A binder to this site on the RCK C-terminal domain-containing protein of a Synergistaceae bacterium faces a problem of mixed chemistry. Prolines, leucines and a tyrosine offer nonpolar surface, but they lie among charged side chains and backbone groups that are costly to strip of water without supplying a partner.

The target sequence is MILRYARYPTGSGVLSIIEKIDAEMLEVAIPERSPAVGRTIMSLGLPKGILVALIVRRGEVFVPVGATVLQAGDKVIVFATSDLMPEAVEYLGVN

The starting binder, a nanobody numbered sequentially along its chain, is QVQLVESGGGLVQPGRSLRLSCAASGYDISKKVVAWYRQAPGKQRELVASIWRTGNTGYADSVKGRFTISRDNGKNTVYLQMNSLKPEDTAVYYCNVVSGDYWGQGTQVTVSS

Backbone model:
Amino acid sequence: MILRYARYPTGSGVLSIIEKIDAEMLEVAIPERSPAVGRTIMSLGLPKGILVALIVRRGEVFVPVGATVLQAGDKVIVFATSDLMPEAVEYLGVN
Amino acid sequence: QVQLVESGGGLVQPGRSLRLSCAASGYDISKKVVAWYRQAPGKQRELVASIWRTGNTGYADSVKGRFTISRDNGKNTVYLQMNSLKPEDTAVYYCNVVSGDYWGQGTQVTVSS
Repeated sequence: MILRYARYPTGSGVLSIIEKIDAEMLEVAIPERSPAVGRTIMSLGLPKGILVALIVRRGEVFVPVGATVLQAGDKVIVFATSDLMPEAVEYLGVN
Repeated sequence: QVQLVESGGGLVQPGRSLRLSCAASGYDISKKVVAWYRQAPGKQRELVASIWRTGNTGYADSVKGRFTISRDNGKNTVYLQMNSLKPEDTAVYYCNVVSGDYWGQGTQVTVSS
């Protein structure tokens, strides 16, 4: 999403910024035992550099807000800097 | 060997405060995500508070404004300051280091008249 926009308008300058950020986007399944279940995204205290960009729930895709409550069975699309992604995956996807 | 030891629990009256400690040995937790969980009898374990390596913190809605998680990296220890305690805060409180999935044995907190 944001990467698509960032790549579009200005060519090489935009690509260089994206590469310097060193960011990843991964799908993380939310298991029943995840500490995130029943919590709002805002209540998780995610640091800058971690974004829950999309939620896939019961076959539907939507853009969450800070008040959105995560549920077991959700698949979340996480955008994060590469240095923070491992902690985000471990925190959200703890079995 | 890694050990996490929680302490500071006890029996207190409603409205009072307690400070829990989670002291780690055998593993440096200074740059790890550390969380406090609690589990009341017959209920699912719930995440109460977390502190990220960046210093950012998160709280369950039921404790926000009353509980504060903090860390002392010089002592390899994480704290949970619990103010304005209520009977519904009664539970066993557990410390968890997310990376490596390390858990302590828990400390009982009972809030009762």

All structures and binding outcomes here are computed, and none has been measured.

The first variant carries V98I in the binder's CDR3, where valine rests against target E90, Y91 and V94. It should bind far more tightly than the starting design, and it becomes the working design. Isoleucine keeps Y91 and V94 and trades E90 for P35, so the extra carbon probably finds a better nonpolar fit. Elsewhere, binder K32 gains a salt bridge to target E90, binder W52 gains a hydrogen bond to the target's G45 backbone, and binder L47 leaves target R39.

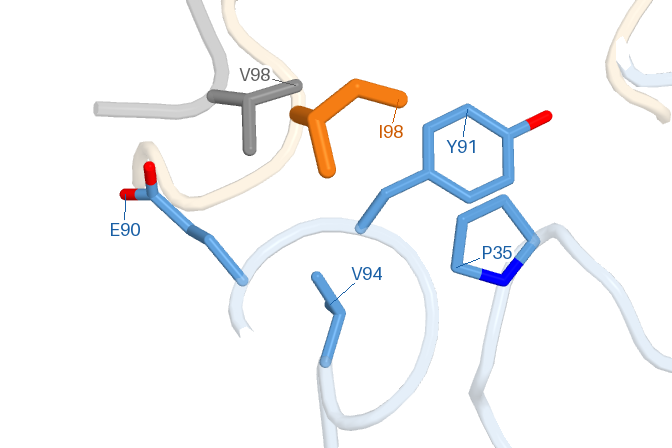
V98I beside target P35, E90, Y91 and V94, with the old side chain gray, the new one orange and the target's residues blue. The close-ups each come from a single predicted structure, whose polar contacts are dashed; the description keeps to bonds found in a majority of the models.

N56D puts a charge on a CDR2 asparagine that lies against target P47. Against the working design, this variant ties on predicted affinity and is not kept. The aspartate forms a salt bridge with target R39, but in a different pose, so the ion pair is no simple addition to the old interface.

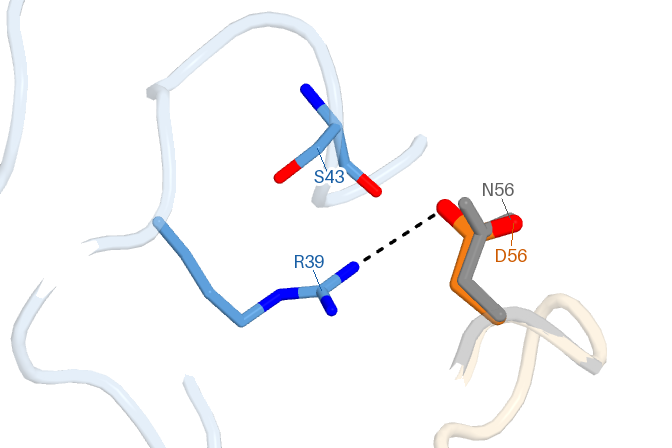
N56D with target R39 and S43, the old binder laid onto the new pose.

W52R and N56E come together in CDR2. N56 touches target P47, while W52 contacts the target's G45, L46, P47, I50, E87, A88 and Y91 and hydrogen-bonds to the backbone of L44 and G45. In silico, affinity declines steeply relative to the working design. No reliable binding geometry emerges. Replacing a broad ring with a flexible cation in largely nonpolar surroundings is a plausible cause, though the glutamate may contribute.

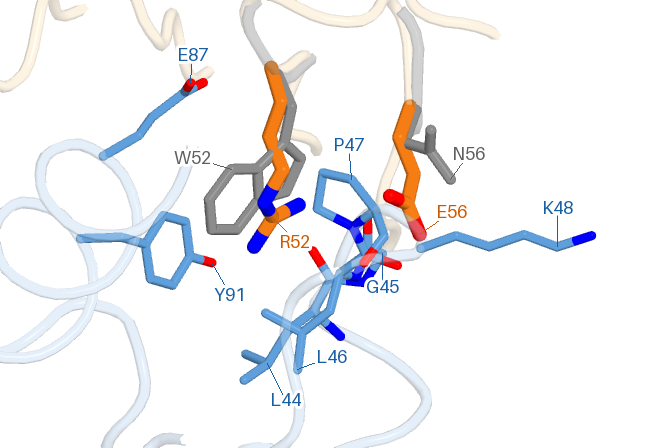
W52R and N56E laid onto the earlier design's pose, near target L44, G45, L46, P47, E87 and Y91.

W52Y exchanges the same tryptophan, seated between target P47 and Y91, for another aromatic residue. The variant should bind far less tightly than the working design. Its placement on the target is uncertain, but aromatic character alone appears insufficient: tyrosine has a smaller ring and cannot donate a hydrogen bond from the same place as the indole NH.

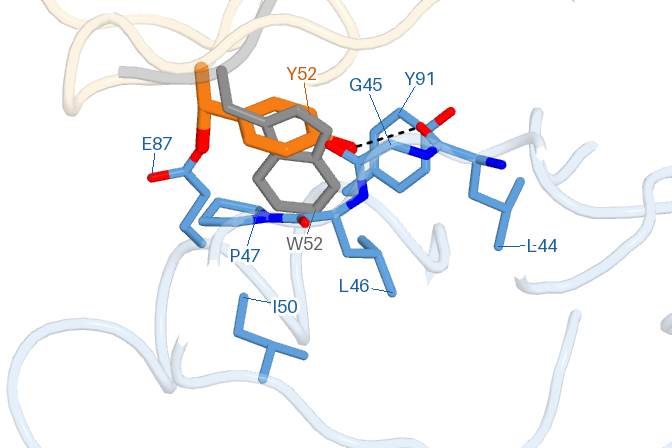
W52Y with target L44, G45, L46, P47, I50, E87 and Y91.

T54N and N56G alter two CDR2 residues that both lean on target P47. Against the working design, the variant loses heavily on predicted affinity. It yields no trustworthy pose. Losing the threonine methyl and the whole side chain at 56 may uncover the proline or loosen the loop, and the two effects cannot be separated.

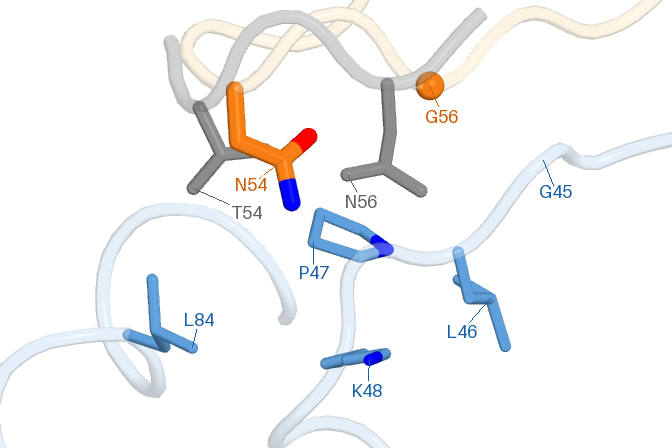
T54N and N56G near target G45, L46, P47, K48 and L84.

S99N replaces a CDR3 serine that touches target E90 and hydrogen-bonds to it. In silico, affinity falls far below that of the working design. The complex is too uncertain to supply an explanation, although the longer amide may fit poorly where a hydroxyl sat.

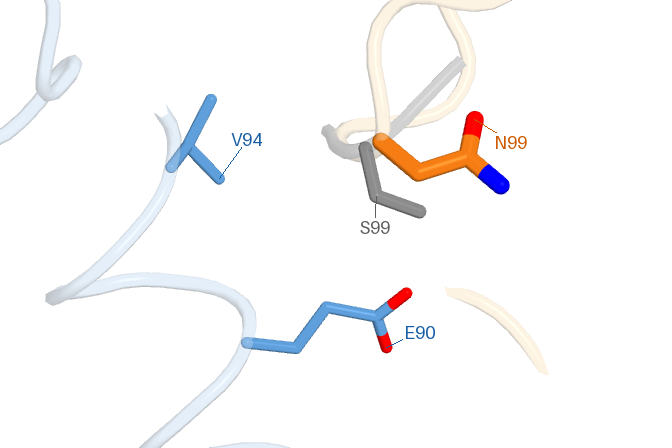
S99N laid onto the earlier design's pose, beside target E90 and V94.

The next variant combines T57S, at a CDR2 residue that grazes target G45, with S99Y, at the serine bonded to target E90. It should bind less tightly than the working design. S57 still only grazes G45, while Y99 loses the hydrogen bond and spreads over target R33, S34, P35, E90 and G93. A wider footprint need not be a more favorable one, though neither substitution is tested alone.

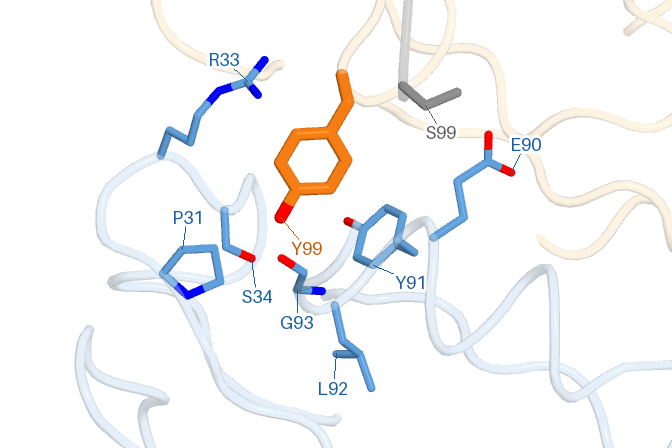
S99Y among target P31, R33, S34, E90, Y91, L92 and G93.

R53S and S99G shorten two side chains. R53, in CDR2, forms a salt bridge with target E87 and hydrogen-bonds to the target's D83 backbone, while S99 bonds to E90. Against the working design, the variant wins on predicted affinity, and both substitutions are carried forward. S53 retains the binder's backbone hydrogen bond to E87 and replaces the salt bridge with a side-chain hydrogen bond. G99 makes no persistent contact. Serine may engage E87 at less cost in mobility than arginine, or glycine may relax CDR3.

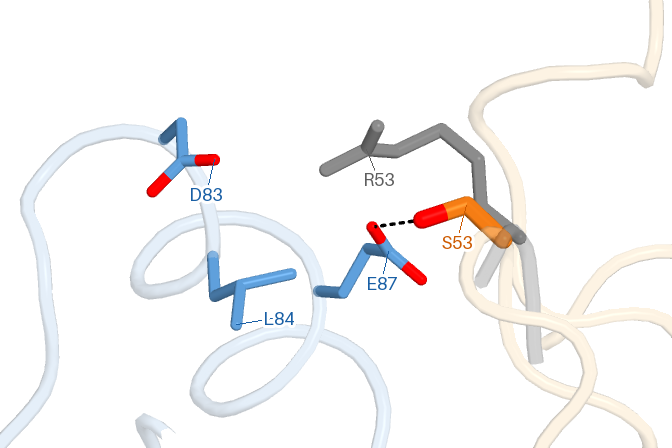
R53S with target D83, L84 and E87.

V33K and I98F change the residues flanking target Y91: V33 of CDR1 also touches E87, and I98 also touches P35. In silico, affinity drops sharply relative to the working design. No dependable pose is found. A partly buried lysine or an oversized phenyl ring could each disturb the fit around the tyrosine.

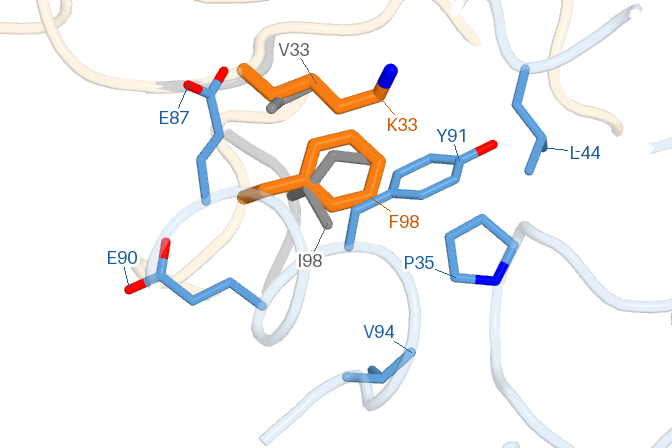
V33K and I98F with target P35, L44, E87, E90, Y91 and V94.

T54M replaces the threonine on target P47, and G99V gives a side chain to a position with no lasting contact. The variant should bind much less tightly than the working design. M54 still meets P47, V99 reaches target E90, and binder N56 adds target L46. However, binder K32 loses its salt bridge to E90 and binder W52 loses target A88, suggesting that the added bulk unsettles existing interactions.

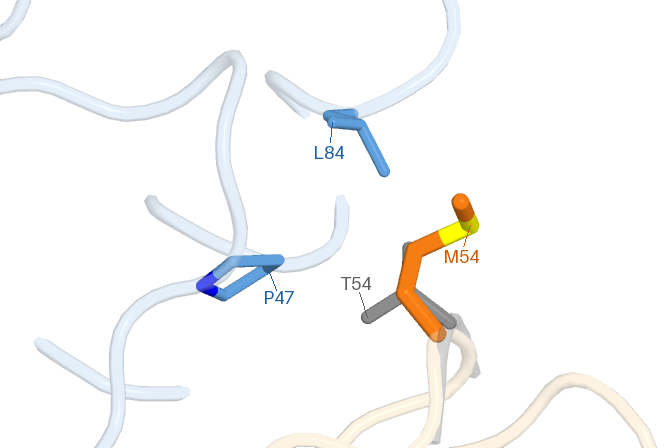
T54M beside target P47 and L84.

T57S returns, at the fringe near target G45, together with I98V, which shortens the isoleucine on target P35 and Y91. Against the working design, the variant ties on predicted affinity and is set aside. Both residues keep their partners. Valine now reaches P35 too, which may explain why the earlier advantage of isoleucine is not evident in this background.

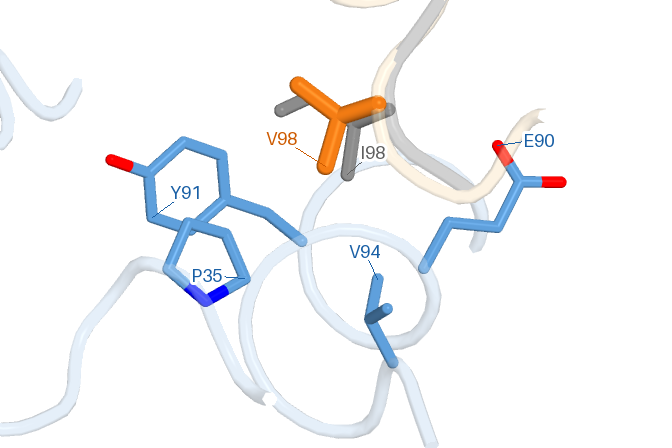
I98V with target P35, E90, Y91 and V94.

T54D places an acid where threonine touches target P47. In silico, affinity declines greatly relative to the working design. The variant has no well-defined pose. A carboxylate is probably a poor neighbor for the proline ring, and the nearby target K48 does not appear to compensate.

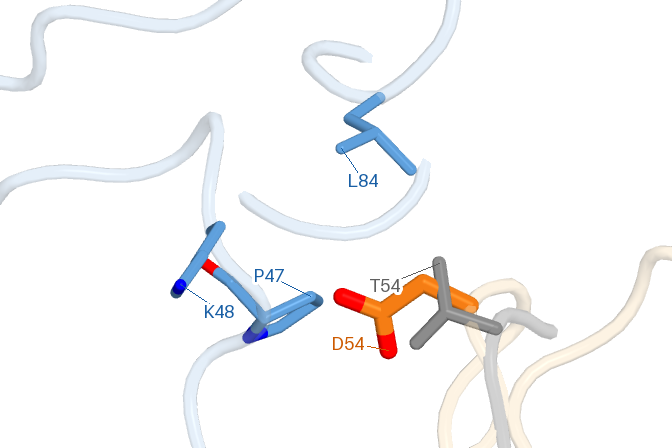
T54D laid onto the earlier design's pose, near target P47, K48 and L84.

S50Q and Y59I lie toward opposite ends of CDR2. Binder S50 only brushes target L44 and Y91, and Y59 shares a backbone-to-backbone hydrogen bond with target S43. The variant should bind more tightly than the working design, and both substitutions are adopted. Q50 lies against Y91 and hydrogen-bonds to it, to target R39 and to the L44 backbone, whereas I59 has only a glancing contact with S43. The amide, both donor and acceptor, is the likelier source of the gain, though Y59I is not isolated.

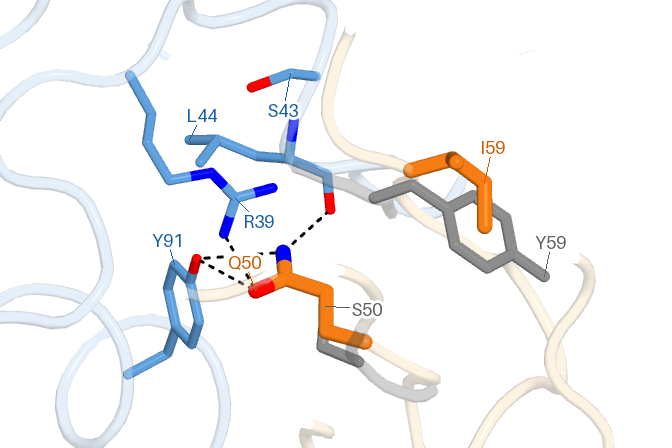
S50Q and Y59I with target R39, S43, L44 and Y91.

Q50A cuts back the glutamine that links target R39, L44 and Y91. Against the working design, the variant loses by a wide margin on predicted affinity. Its pose is unresolved. A methyl group can make none of those hydrogen bonds, which supports the inference that this position needs a polar side chain.

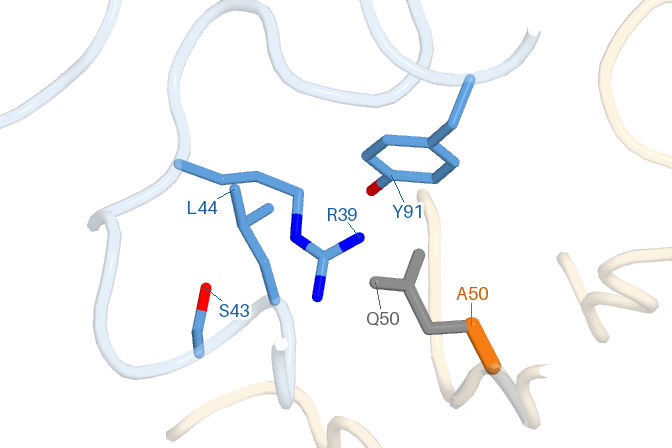
Q50A laid onto the earlier design's pose, near target R39, S43, L44 and Y91.

N56L swaps the asparagine on target P47 for a nonpolar residue of similar shape. In silico, affinity ends up far below that of the working design. Leucine still touches P47, and binder I98 gains target V94, so the contacts do not explain the loss. Since aspartate was tolerated, a short polar group may matter for solvation or loop shape.

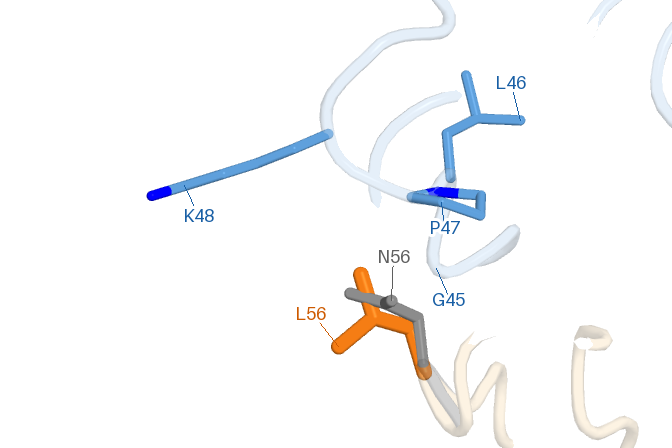
N56L near target G45, L46, P47 and K48.

T54I and N56I put isoleucines where T54 touches target P47 and L84 and N56 touches P47. The variant should bind far more weakly than the working design. It cannot be placed on the target with confidence. Together with N56L, this suggests that extra hydrocarbon around the proline is unhelpful.

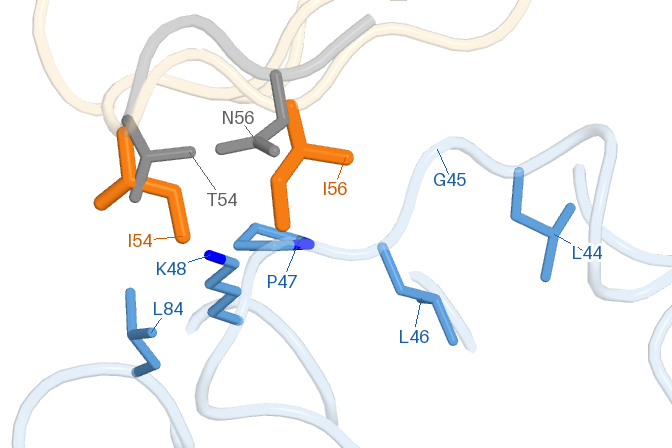
T54I and N56I laid onto the earlier design's pose, near target L44, G45, L46, P47, K48 and L84.

N56L, again at the contact with target P47, is paired with G99A, where glycine skims target E90 and V94. Against the working design, the variant loses substantially on predicted affinity. No credible pose results. N56L alone produces a large loss, so little can be inferred about the alanine.

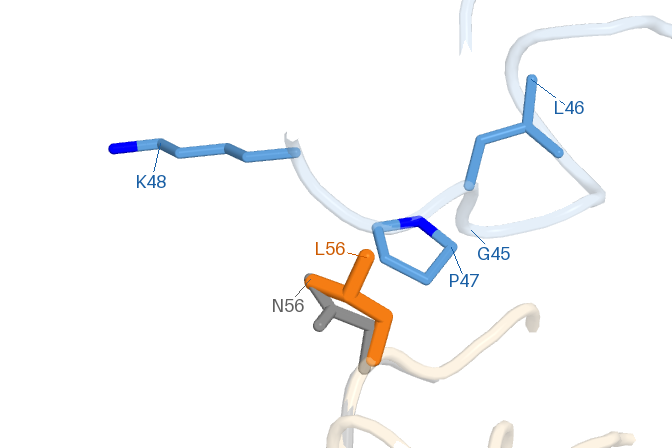
N56L laid onto the earlier design's pose, near target G45, L46, P47 and K48.

Q50E accompanies G99A in another variant, changing the amide bonded to target R39, L44 and Y91 and the glycine near E90 and V94. In silico, affinity is on par with the working design, which stays in place. E50 forms a salt bridge with R39 and keeps its hold on Y91, while A99 touches E90. The bond to the L44 backbone disappears, as expected of a carboxylate with no hydrogen to donate, and that loss may offset the ion pair.

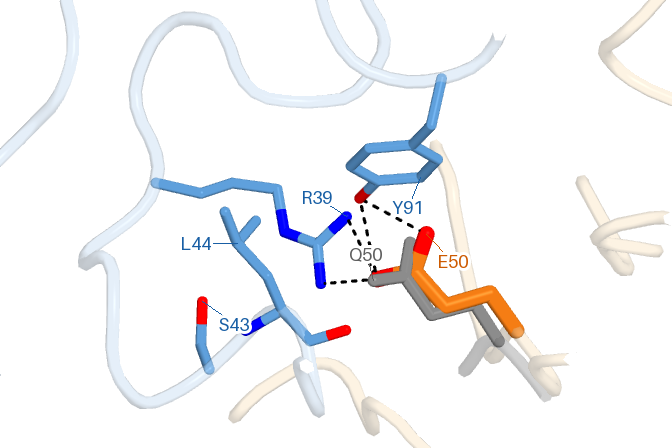
Q50E with target R39, S43, L44 and Y91.

The best design overall carries S50Q, R53S, Y59I, V98I and S99G. Its interface is modelled with confidence, and it is predicted to bind far more tightly than the starting nanobody.

Its sequence is QVQLVESGGGLVQPGRSLRLSCAASGYDISKKVVAWYRQAPGKQRELVAQIWSTGNTGIADSVKGRFTISRDNGKNTVYLQMNSLKPEDTAVYYCNVIGGDYWGQGTQVTVSS

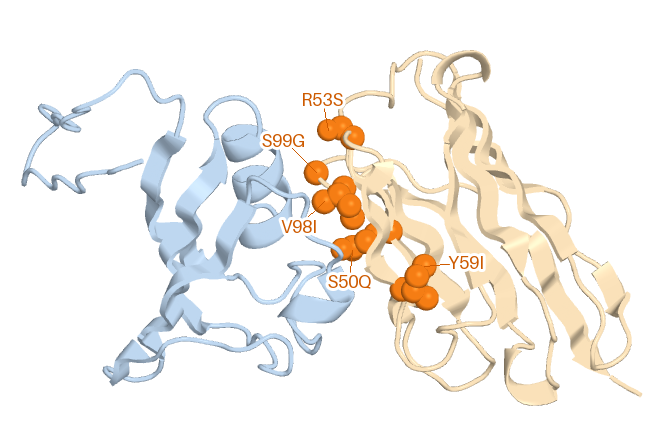
The whole final complex, with the target pale blue, the binder pale orange and the side chains that differ from the start as orange spheres.

The predictions favor a binder built around tryptophan at 52, covering the target's surface from G45 and P47 to Y91 while hydrogen-bonding to its backbone. Target Y91 is further enclosed by valine at binder position 33 and isoleucine or valine at 98. Position 50 is best served by a polar side chain long enough to bridge target R39 and Y91, either glutamine or, in the pairing tried, glutamate. At the acidic edge, the favored arrangement has binder S53 bonded to target E87 and binder K32 paired with target E90.

The predictions also favor small residues around this core: threonine at 54, asparagine at 56, and glycine or perhaps alanine at 99. They argue against replacing W52, reducing position 50 to a methyl group, putting an acid at 54, or adding nonpolar bulk beside target P47. Every variant with a residue larger than serine at 99 also loses predicted affinity, and a new salt bridge or a broader contact is no assurance of a gain.